# Mutating a nanobody against a crossover junction endodeoxyribonuclease

The target was a crossover junction endodeoxyribonuclease from Sulfurihydrogenibium, or possibly one domain of it. Its binding site comprised a helical surface, the adjoining loops and a short strand. Structures and outcomes alike were computed from models of the complex, not measured.

Target sequence: MIVLSVDPSASKTGYVVADVLEEKVDLLEYGTINLKGKKNHLEILYRELEEKIKNFQVDTVLLETPFYSINAQTLIKLGEVRGVVILLTQIYKLKLFQYTPAEVKISVTGYGRSSKEEVINMVNRLFDLNLDDSDIADALAILYCHTLKRIEV

Starting nanobody sequence: QVQLVETGGGLVQAGGSLRLSCAASGNTSGINFMGWYRQAPGKQRELVAAITSKGITHYADSVQGRFTISRDNAKNAVYLQMNSLTPEDTAVYFCNAIVRLSPTTVTTKIYWGQGTQVTVSS

Predicted starting complex, target first:
Amino acid sequence: MIVLSVDPSASKTGYVVADVLEEKVDLLEYGTINLKGKKNHLEILYRELEEKIKNFQVDTVLLETPFYSINAQTLIKLGEVRGVVILLTQIYKLKLFQYTPAEVKISVTGYGRSSKEEVINMVNRLFDLNLDDSDIADALAILYCHTLKRIEV
Amino acid sequence: QVQLVETGGGLVQAGGSLRLSCAASGNTSGINFMGWYRQAPGKQRELVAAITSKGITHYADSVQGRFTISRDNAKNAVYLQMNSLTPEDTAVYFCNAIVRLSPTTVTTKIYWGQGTQVTVSS
Repeated sequence: MIVLSVDPSASKTGYVVADVLEEKVDLLEYGTINLKGKKNHLEILYRELEEKIKNFQVDTVLLETPFYSINAQTLIKLGEVRGVVILLTQIYKLKLFQYTPAEVKISVTGYGRSSKEEVINMVNRLFDLNLDDSDIADALAILYCHTLKRIEV
Repeated sequence: QVQLVETGGGLVQAGGSLRLSCAASGNTSGINFMGWYRQAPGKQRELVAAITSKGITHYADSVQGRFTISRDNAKNAVYLQMNSLTPEDTAVYFCNAIVRLSPTTVTTKIYWGQGTQVTVSS
């Protein structure tokens, strides 16, 4: 299956496109989409992710659920960005899986309230990478969590 | 292909110790990461401890200071020394190994053992 994992943000959205076959993971592309200060940021996000869905023939999208303890203004902006991603899954009839921040962190570090530095360190070890970008690392952590969830009895 | 075989599980009293072993066989030359996970009934599978081929370790917060992971690269084996066990440590313990399949692309394969039961009675 071709998976698009997204760590949505109103300023910088991290993403990963991967080919997942059984327990084999091939990272096809990963990066960030810069939305900061852009009036048409939702359109930019839609167009960028739509291009990846089409070019890689994505069939599955992964998201993290919002952490509801953030302030209401940030939650509203995050909801708008997440809405773009969810709309794309409906238009293209993609499978959608969502995981809580705790589920993702437990999968990667064994602790549901791990620091961003701990998550980056473990993601680098799991995928044999040397990232310093937390948005990309969070998208990879969601992907790893998904691979664990697929094999759980 | 890599095969993983866990041994050393069993029944132990609270406060006791166990040592788990995981032996990797087959095409083991590309193993960069080995780890122990556990899954209790009704819970997700969670990381317990991990070790890289260079000996860099990581521990889940709940086991830090009680569990020690070690690795014998010559035998392609990983060990988990579990001390001061509590009933909350009761689970099936799974070994995993992650292999980098390509030097030029980020392509990995994740191998799992069948698991070994650890039961800690109060």

Numbering was sequential along each chain, not by an antibody scheme. In the starting model, the binder's CDR3 paired with the target backbone from E23 to L27. CDR1 and CDR2 met the target around M122, R125, L126 and D128, while the framework covered target residues between E103 and Y111 and between Y144 and E152.

## Step 1. H58→I

H58→I, in CDR2, seemed to hurt predicted binding badly and was discarded. The histidine had hydrogen-bonded to the backbone of target T109 and rested against T109 and M122. Isoleucine touched target M122 and R125 but lost T109. Its side chain cannot form hydrogen bonds, which probably contributed to the decline.

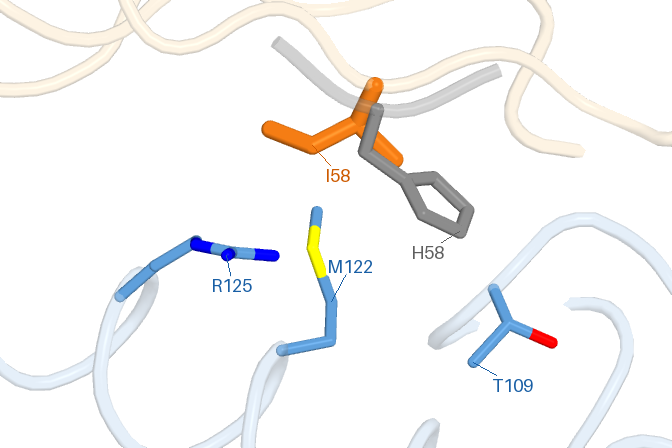
H58→I, with the old side chain gray, the new one orange, and target T109, M122 and R125 blue. The close-ups each come from a single predicted structure, whose polar contacts are dashed; the discussion ignores those that don't recur across predictions.

## Step 2. N32→H

The N32→H variant was predicted to bind more strongly than the running best, and replaced it. This CDR1 asparagine had hydrogen-bonded to target D128. Histidine lay against D128 and bonded to the target backbone at R125 and L126, suggesting that its ring reached polar groups exposed near the end of the helix.

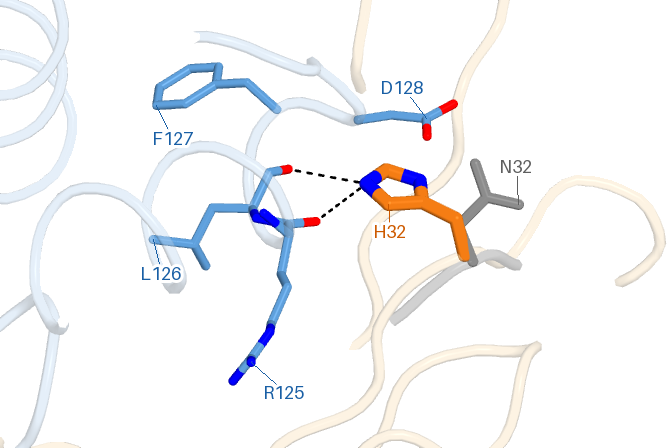
N32→H beside target R125, L126, F127 and D128.

## Step 3. F33→D, Y59→D and T108→P

After F33→D, Y59→D and T108→P, predicted affinity was far lower, and the binder could not be placed reliably. Binder F33 had covered target M122, R125 and L126, whereas Y59 had only grazed target T109. Binder T108 had shared a backbone hydrogen bond with target V25. A charge on a greasy patch or a proline in a paired strand could each have done harm, but their effects were not separated.

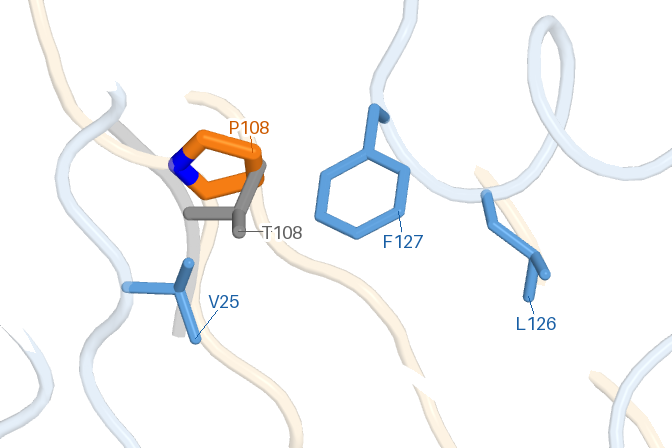
T108→P near target V25, L126 and F127, with the variant laid onto the earlier design's pose.

## Step 4. Y59→Q

Y59→Q seemed not to matter for predicted binding and was not retained. The tyrosine's marginal contact with target T109 lapsed, and binder D61 came near the similarly charged target E118. This CDR2 side chain apparently contributed little.

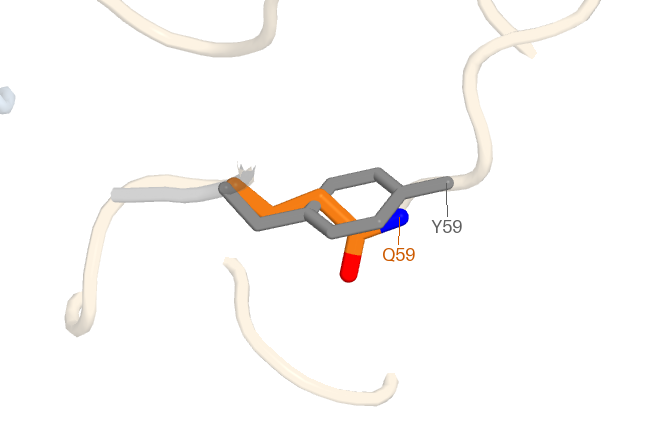
Y59→Q, with no target residue close enough to be drawn.

## Step 5. A50→L

The A50→L variant was predicted to bind far less strongly than the running best. The small CDR2 alanine had just reached target M122. Leucine may have crowded that space, although the variant gave no dependable binding geometry in which to check this.

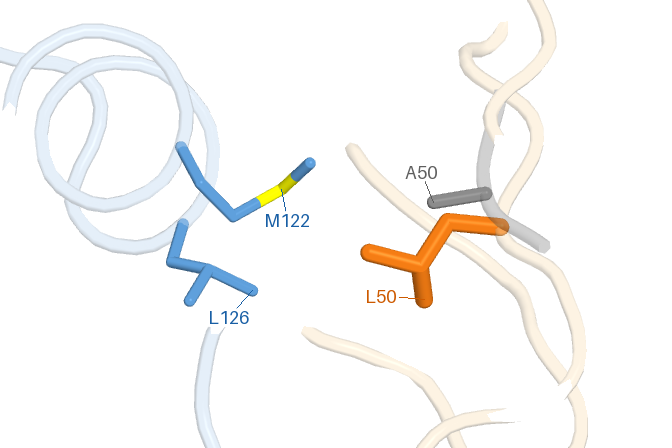
A50→L beside target M122 and L126.

## Step 6. H32→I, A50→W and V106→W

After H32→I, A50→W and V106→W, modelled affinity fell sharply and the binder's position became uncertain. Isoleucine could not reproduce the side-chain hydrogen bonds of binder H32, and tryptophan again put bulk at position 50, near target M122. Binder V106 had paired with the backbone of target L27 and touched L27 and L129. Crowding at position 50 would fit step 5, but any of the three mutations might have contributed.

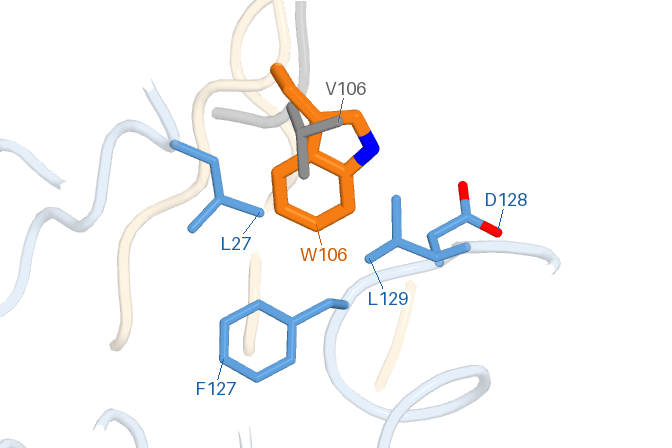
V106→W beside target L27, F127, D128 and L129.

## Step 7. F33→L, T52→L and I98→V

Together, F33→L, T52→L and I98→V appeared to weaken predicted binding greatly. Binder L33 kept target L126 but lost M122 and R125, and V98 only brushed L126, against which I98 had packed. Binder position 52 still met target R125. Hydrogen bonds from binder H32, L47 and N96 to target L126, I106 and Y144, respectively, also disappeared. Thinner hydrophobic cover may have loosened the wider interface.

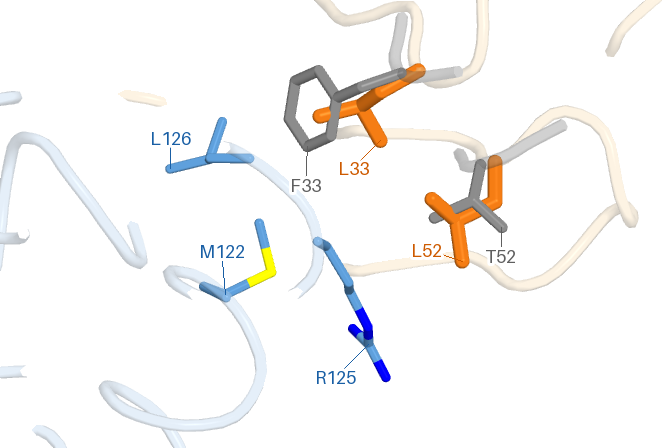
F33→L and T52→L beside target M122, R125 and L126.

## Step 8. V106→L

The V106→L variant was expected to bind about as strongly as the running best, which stayed unchanged. Leucine preserved this CDR3 position's backbone bond to target L27 and its packing against L27 and L129. It also reached target Y30, without evident benefit.

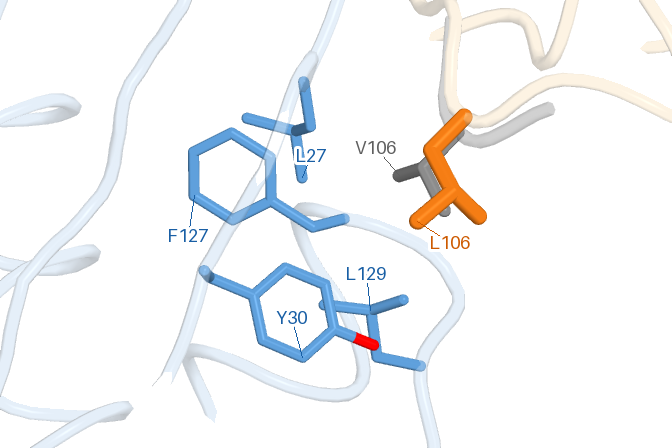
V106→L beside target L27, Y30, F127 and L129.

## Step 9. F33→M, R100→T and T107→I

After F33→M, R100→T and T107→I, computed affinity was much lower, and no trustworthy arrangement emerged. The mutations removed the aromatic ring over target M122, R125 and L126, the charge that formed a salt bridge with target D128, and the hydroxyl beside target D26. How the damage divided among them remained unknown.

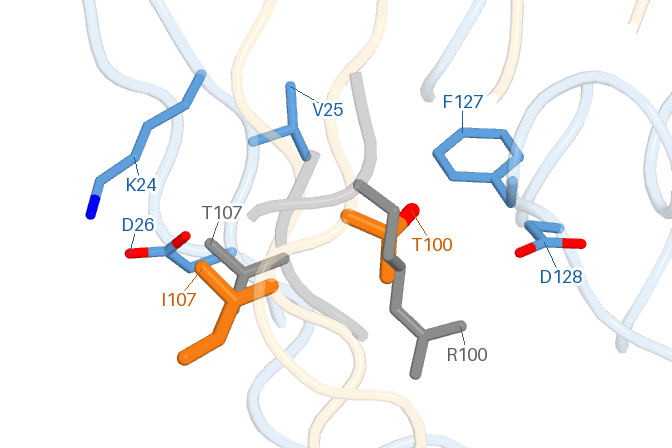
T107→I and R100→T near target K24, D26, F127 and D128.

## Step 10. H32→N, R100→H and I110→W

H32→N, R100→H and I110→W jointly seemed to damage predicted binding severely. Binder N32 made no lasting contact, and H100 lost the salt bridge to target D128, though it bonded to the target's L126 backbone. Binder W110 kept its backbone bond to target E23 but packed against V25 and T147 instead of Y144. Binder L47, N96 and I98 also lost interactions, so no single cause stood out.

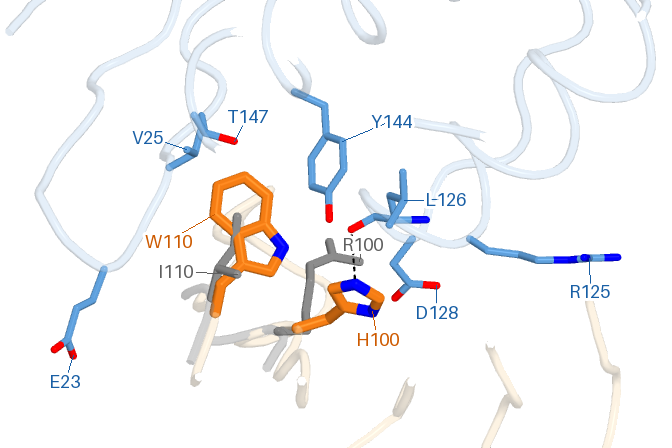
I110→W and R100→H near target E23, V25, L126, D128, Y144 and T147.

## Step 11. T107→V

The T107→V variant was predicted to bind far more weakly than the running best, and its placement was unreliable. This CDR3 threonine had lain against target K24 and D26 and hydrogen-bonded to D26. Valine is almost the same size but has a methyl in place of the hydroxyl, so the result pointed to that hydrogen bond as important.

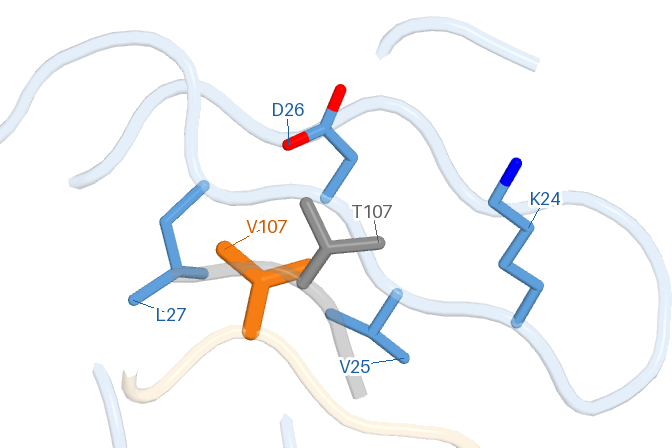
T107→V near target K24, V25, D26 and L27, with the variant laid onto the earlier design's pose.

## Step 12. T57→I, T105→K and T108→I

After T57→I, T105→K and T108→I, predicted affinity was higher, and all three joined H32 in the running best. Binder I108 kept the backbone bond to target V25 and added packing against V25 and F127, a hydrophobic pair suited to isoleucine. Binder position 57 still only skimmed target R125, although neighbouring I56 now packed against it, and position 105 lost a faint contact with target D26. The packing at 108 was a plausible source of the gain, but was not tested alone.

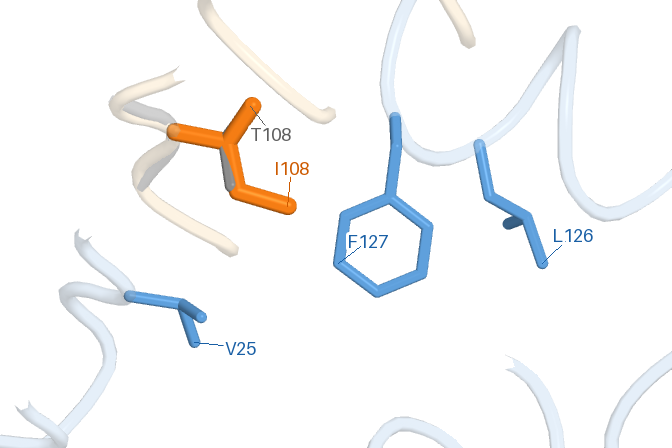
T108→I beside target V25, L126 and F127.

## Step 13. H32→R, Y59→H and L101→E

H32→R, Y59→H and L101→E seemed to make little net difference to predicted binding and were not kept. Binder R32 traded the histidine's bonds to the target backbone for a salt bridge with target D128, perhaps an even exchange, while binder R100 stopped packing there. Binder H59 and E101 lost touch with target T109 and K24, respectively, and the binder's own Y111 gained contact with target E23.

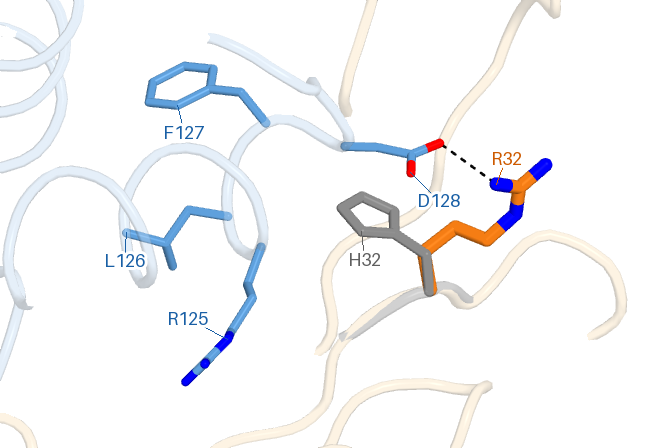
H32→R beside target R125, L126, F127 and D128.

## Step 14. V106→I

The V106→I variant was modelled as binding about as strongly as the running best and was set aside. Isoleucine reproduced valine's backbone bond to target L27 and its contacts with L27 and L129, so the extra carbon apparently offered nothing useful.

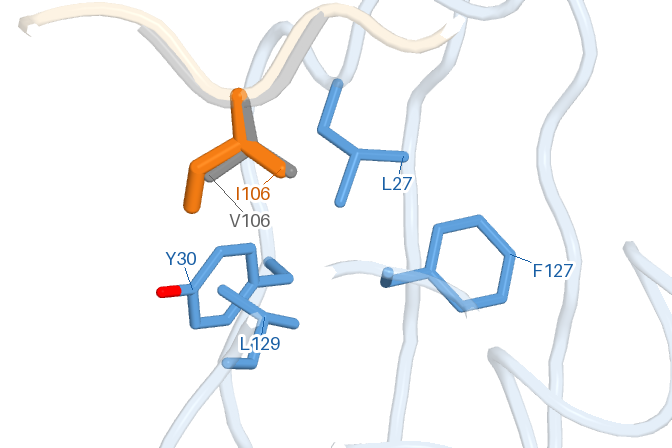
V106→I beside target L27, Y30, F127 and L129.

## Step 15. K109→L

After K109→L, predicted affinity was essentially the same, and the lysine stayed. Leucine settled against target E23 and K24, which the CDR3 lysine had scarcely reached, and binder Y111 also met E23. These gains may have been offset by losing the hydrogen bond from binder N96 to target Y144 and the contact of binder L101 with target K24.

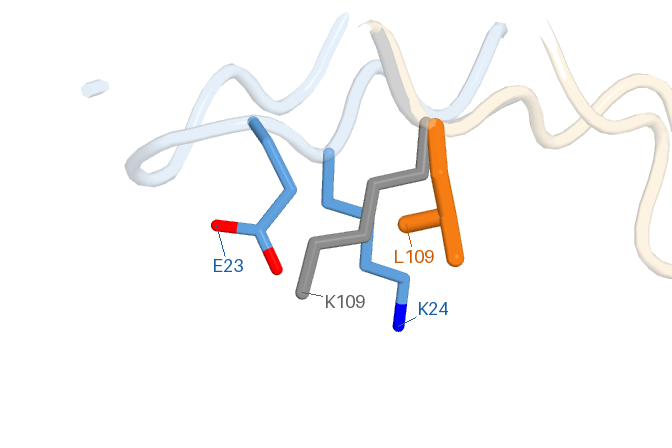
K109→L beside target E23 and K24.

## Step 16. H32→R, I57→T and V106→P

H32→R, I57→T and V106→P together appeared neutral for predicted binding and were not adopted. Binder R32 again formed a salt bridge with target D128. Binder position 57 remained at the fringe of target R125, while I56 lost its packing there. Proline gave up target L129 but kept the backbone bond to L27, presumably because that bond used the binder's carbonyl, which proline retains.

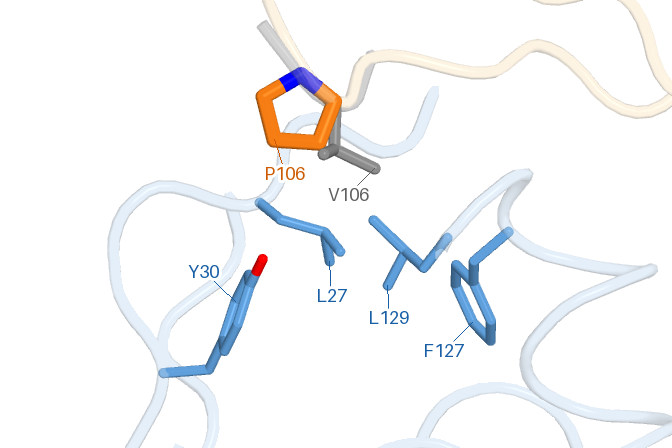
V106→P beside target L27, Y30, F127 and L129.

## Step 17. F33→W, T52→A and I56→E

The variant carrying F33→W, T52→A and I56→E was predicted to bind about as strongly as the running best and did not displace it. Tryptophan covered target M122, R125 and L126 as phenylalanine had, and binder A52 and E56 both maintained contact with R125. A larger aromatic ring therefore seemed acceptable in this combination.

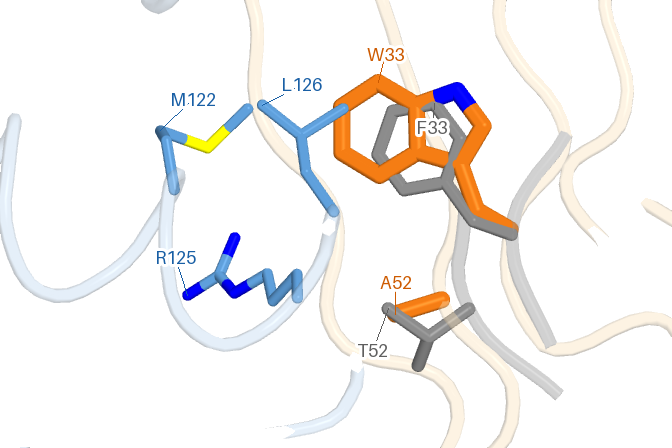
F33→W and T52→A beside target M122, R125 and L126.

## The resulting design and the target's preferences

The best design overall came from step 12 and carried N32→H, T57→I, T105→K and T108→I. Its interface was modelled with confidence, and its predicted binding was far better than that of the starting nanobody.

Final sequence: QVQLVETGGGLVQAGGSLRLSCAASGNTSGIHFMGWYRQAPGKQRELVAAITSKGIIHYADSVQGRFTISRDNAKNAVYLQMNSLTPEDTAVYFCNAIVRLSPTKVTIKIYWGQGTQVTVSS

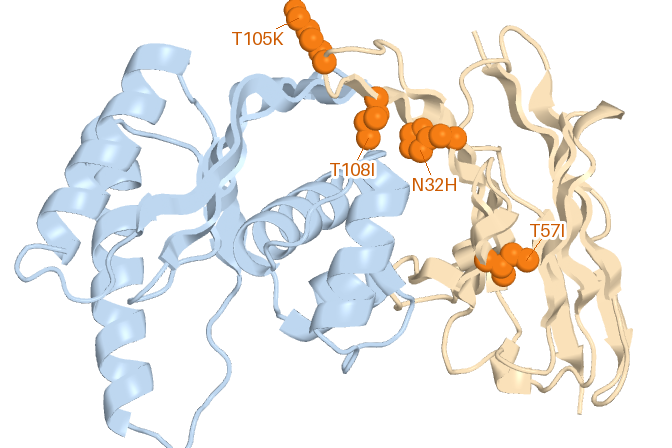
The whole final complex, with the target pale blue, the binder pale orange and side chains that differ from the start as orange spheres.

The predictions favored a CDR3 whose backbone paired with target L27, V25 and E23 through binder positions 106, 108 and 110. Within this strand they favored threonine at 107, for its hydroxyl beside target D26, and probably a hydrophobic side chain at 108 against target V25 and F127. Binder position 106 accepted valine, leucine, isoleucine and, in combination, proline, while changes at 59 and 109 could also be neutral.

On the helical surface, the models favored histidine at binder position 58, a small residue at 50, and histidine or possibly arginine at 32. Combined mutations suggested, less firmly, an aromatic ring at 33, isoleucine at 98 and 110, and arginine at 100 facing target D128. Framework residues Y37, Q44, R45, L47 and W112 also supported the interface but were never varied. The clearest changes to avoid were replacing the hydrogen-bonding side chains at 58 or 107 with aliphatic ones and adding bulk at 50. Non-aromatic residues at 33 and proline at 108 were also suspect, although they were tried only alongside other mutations.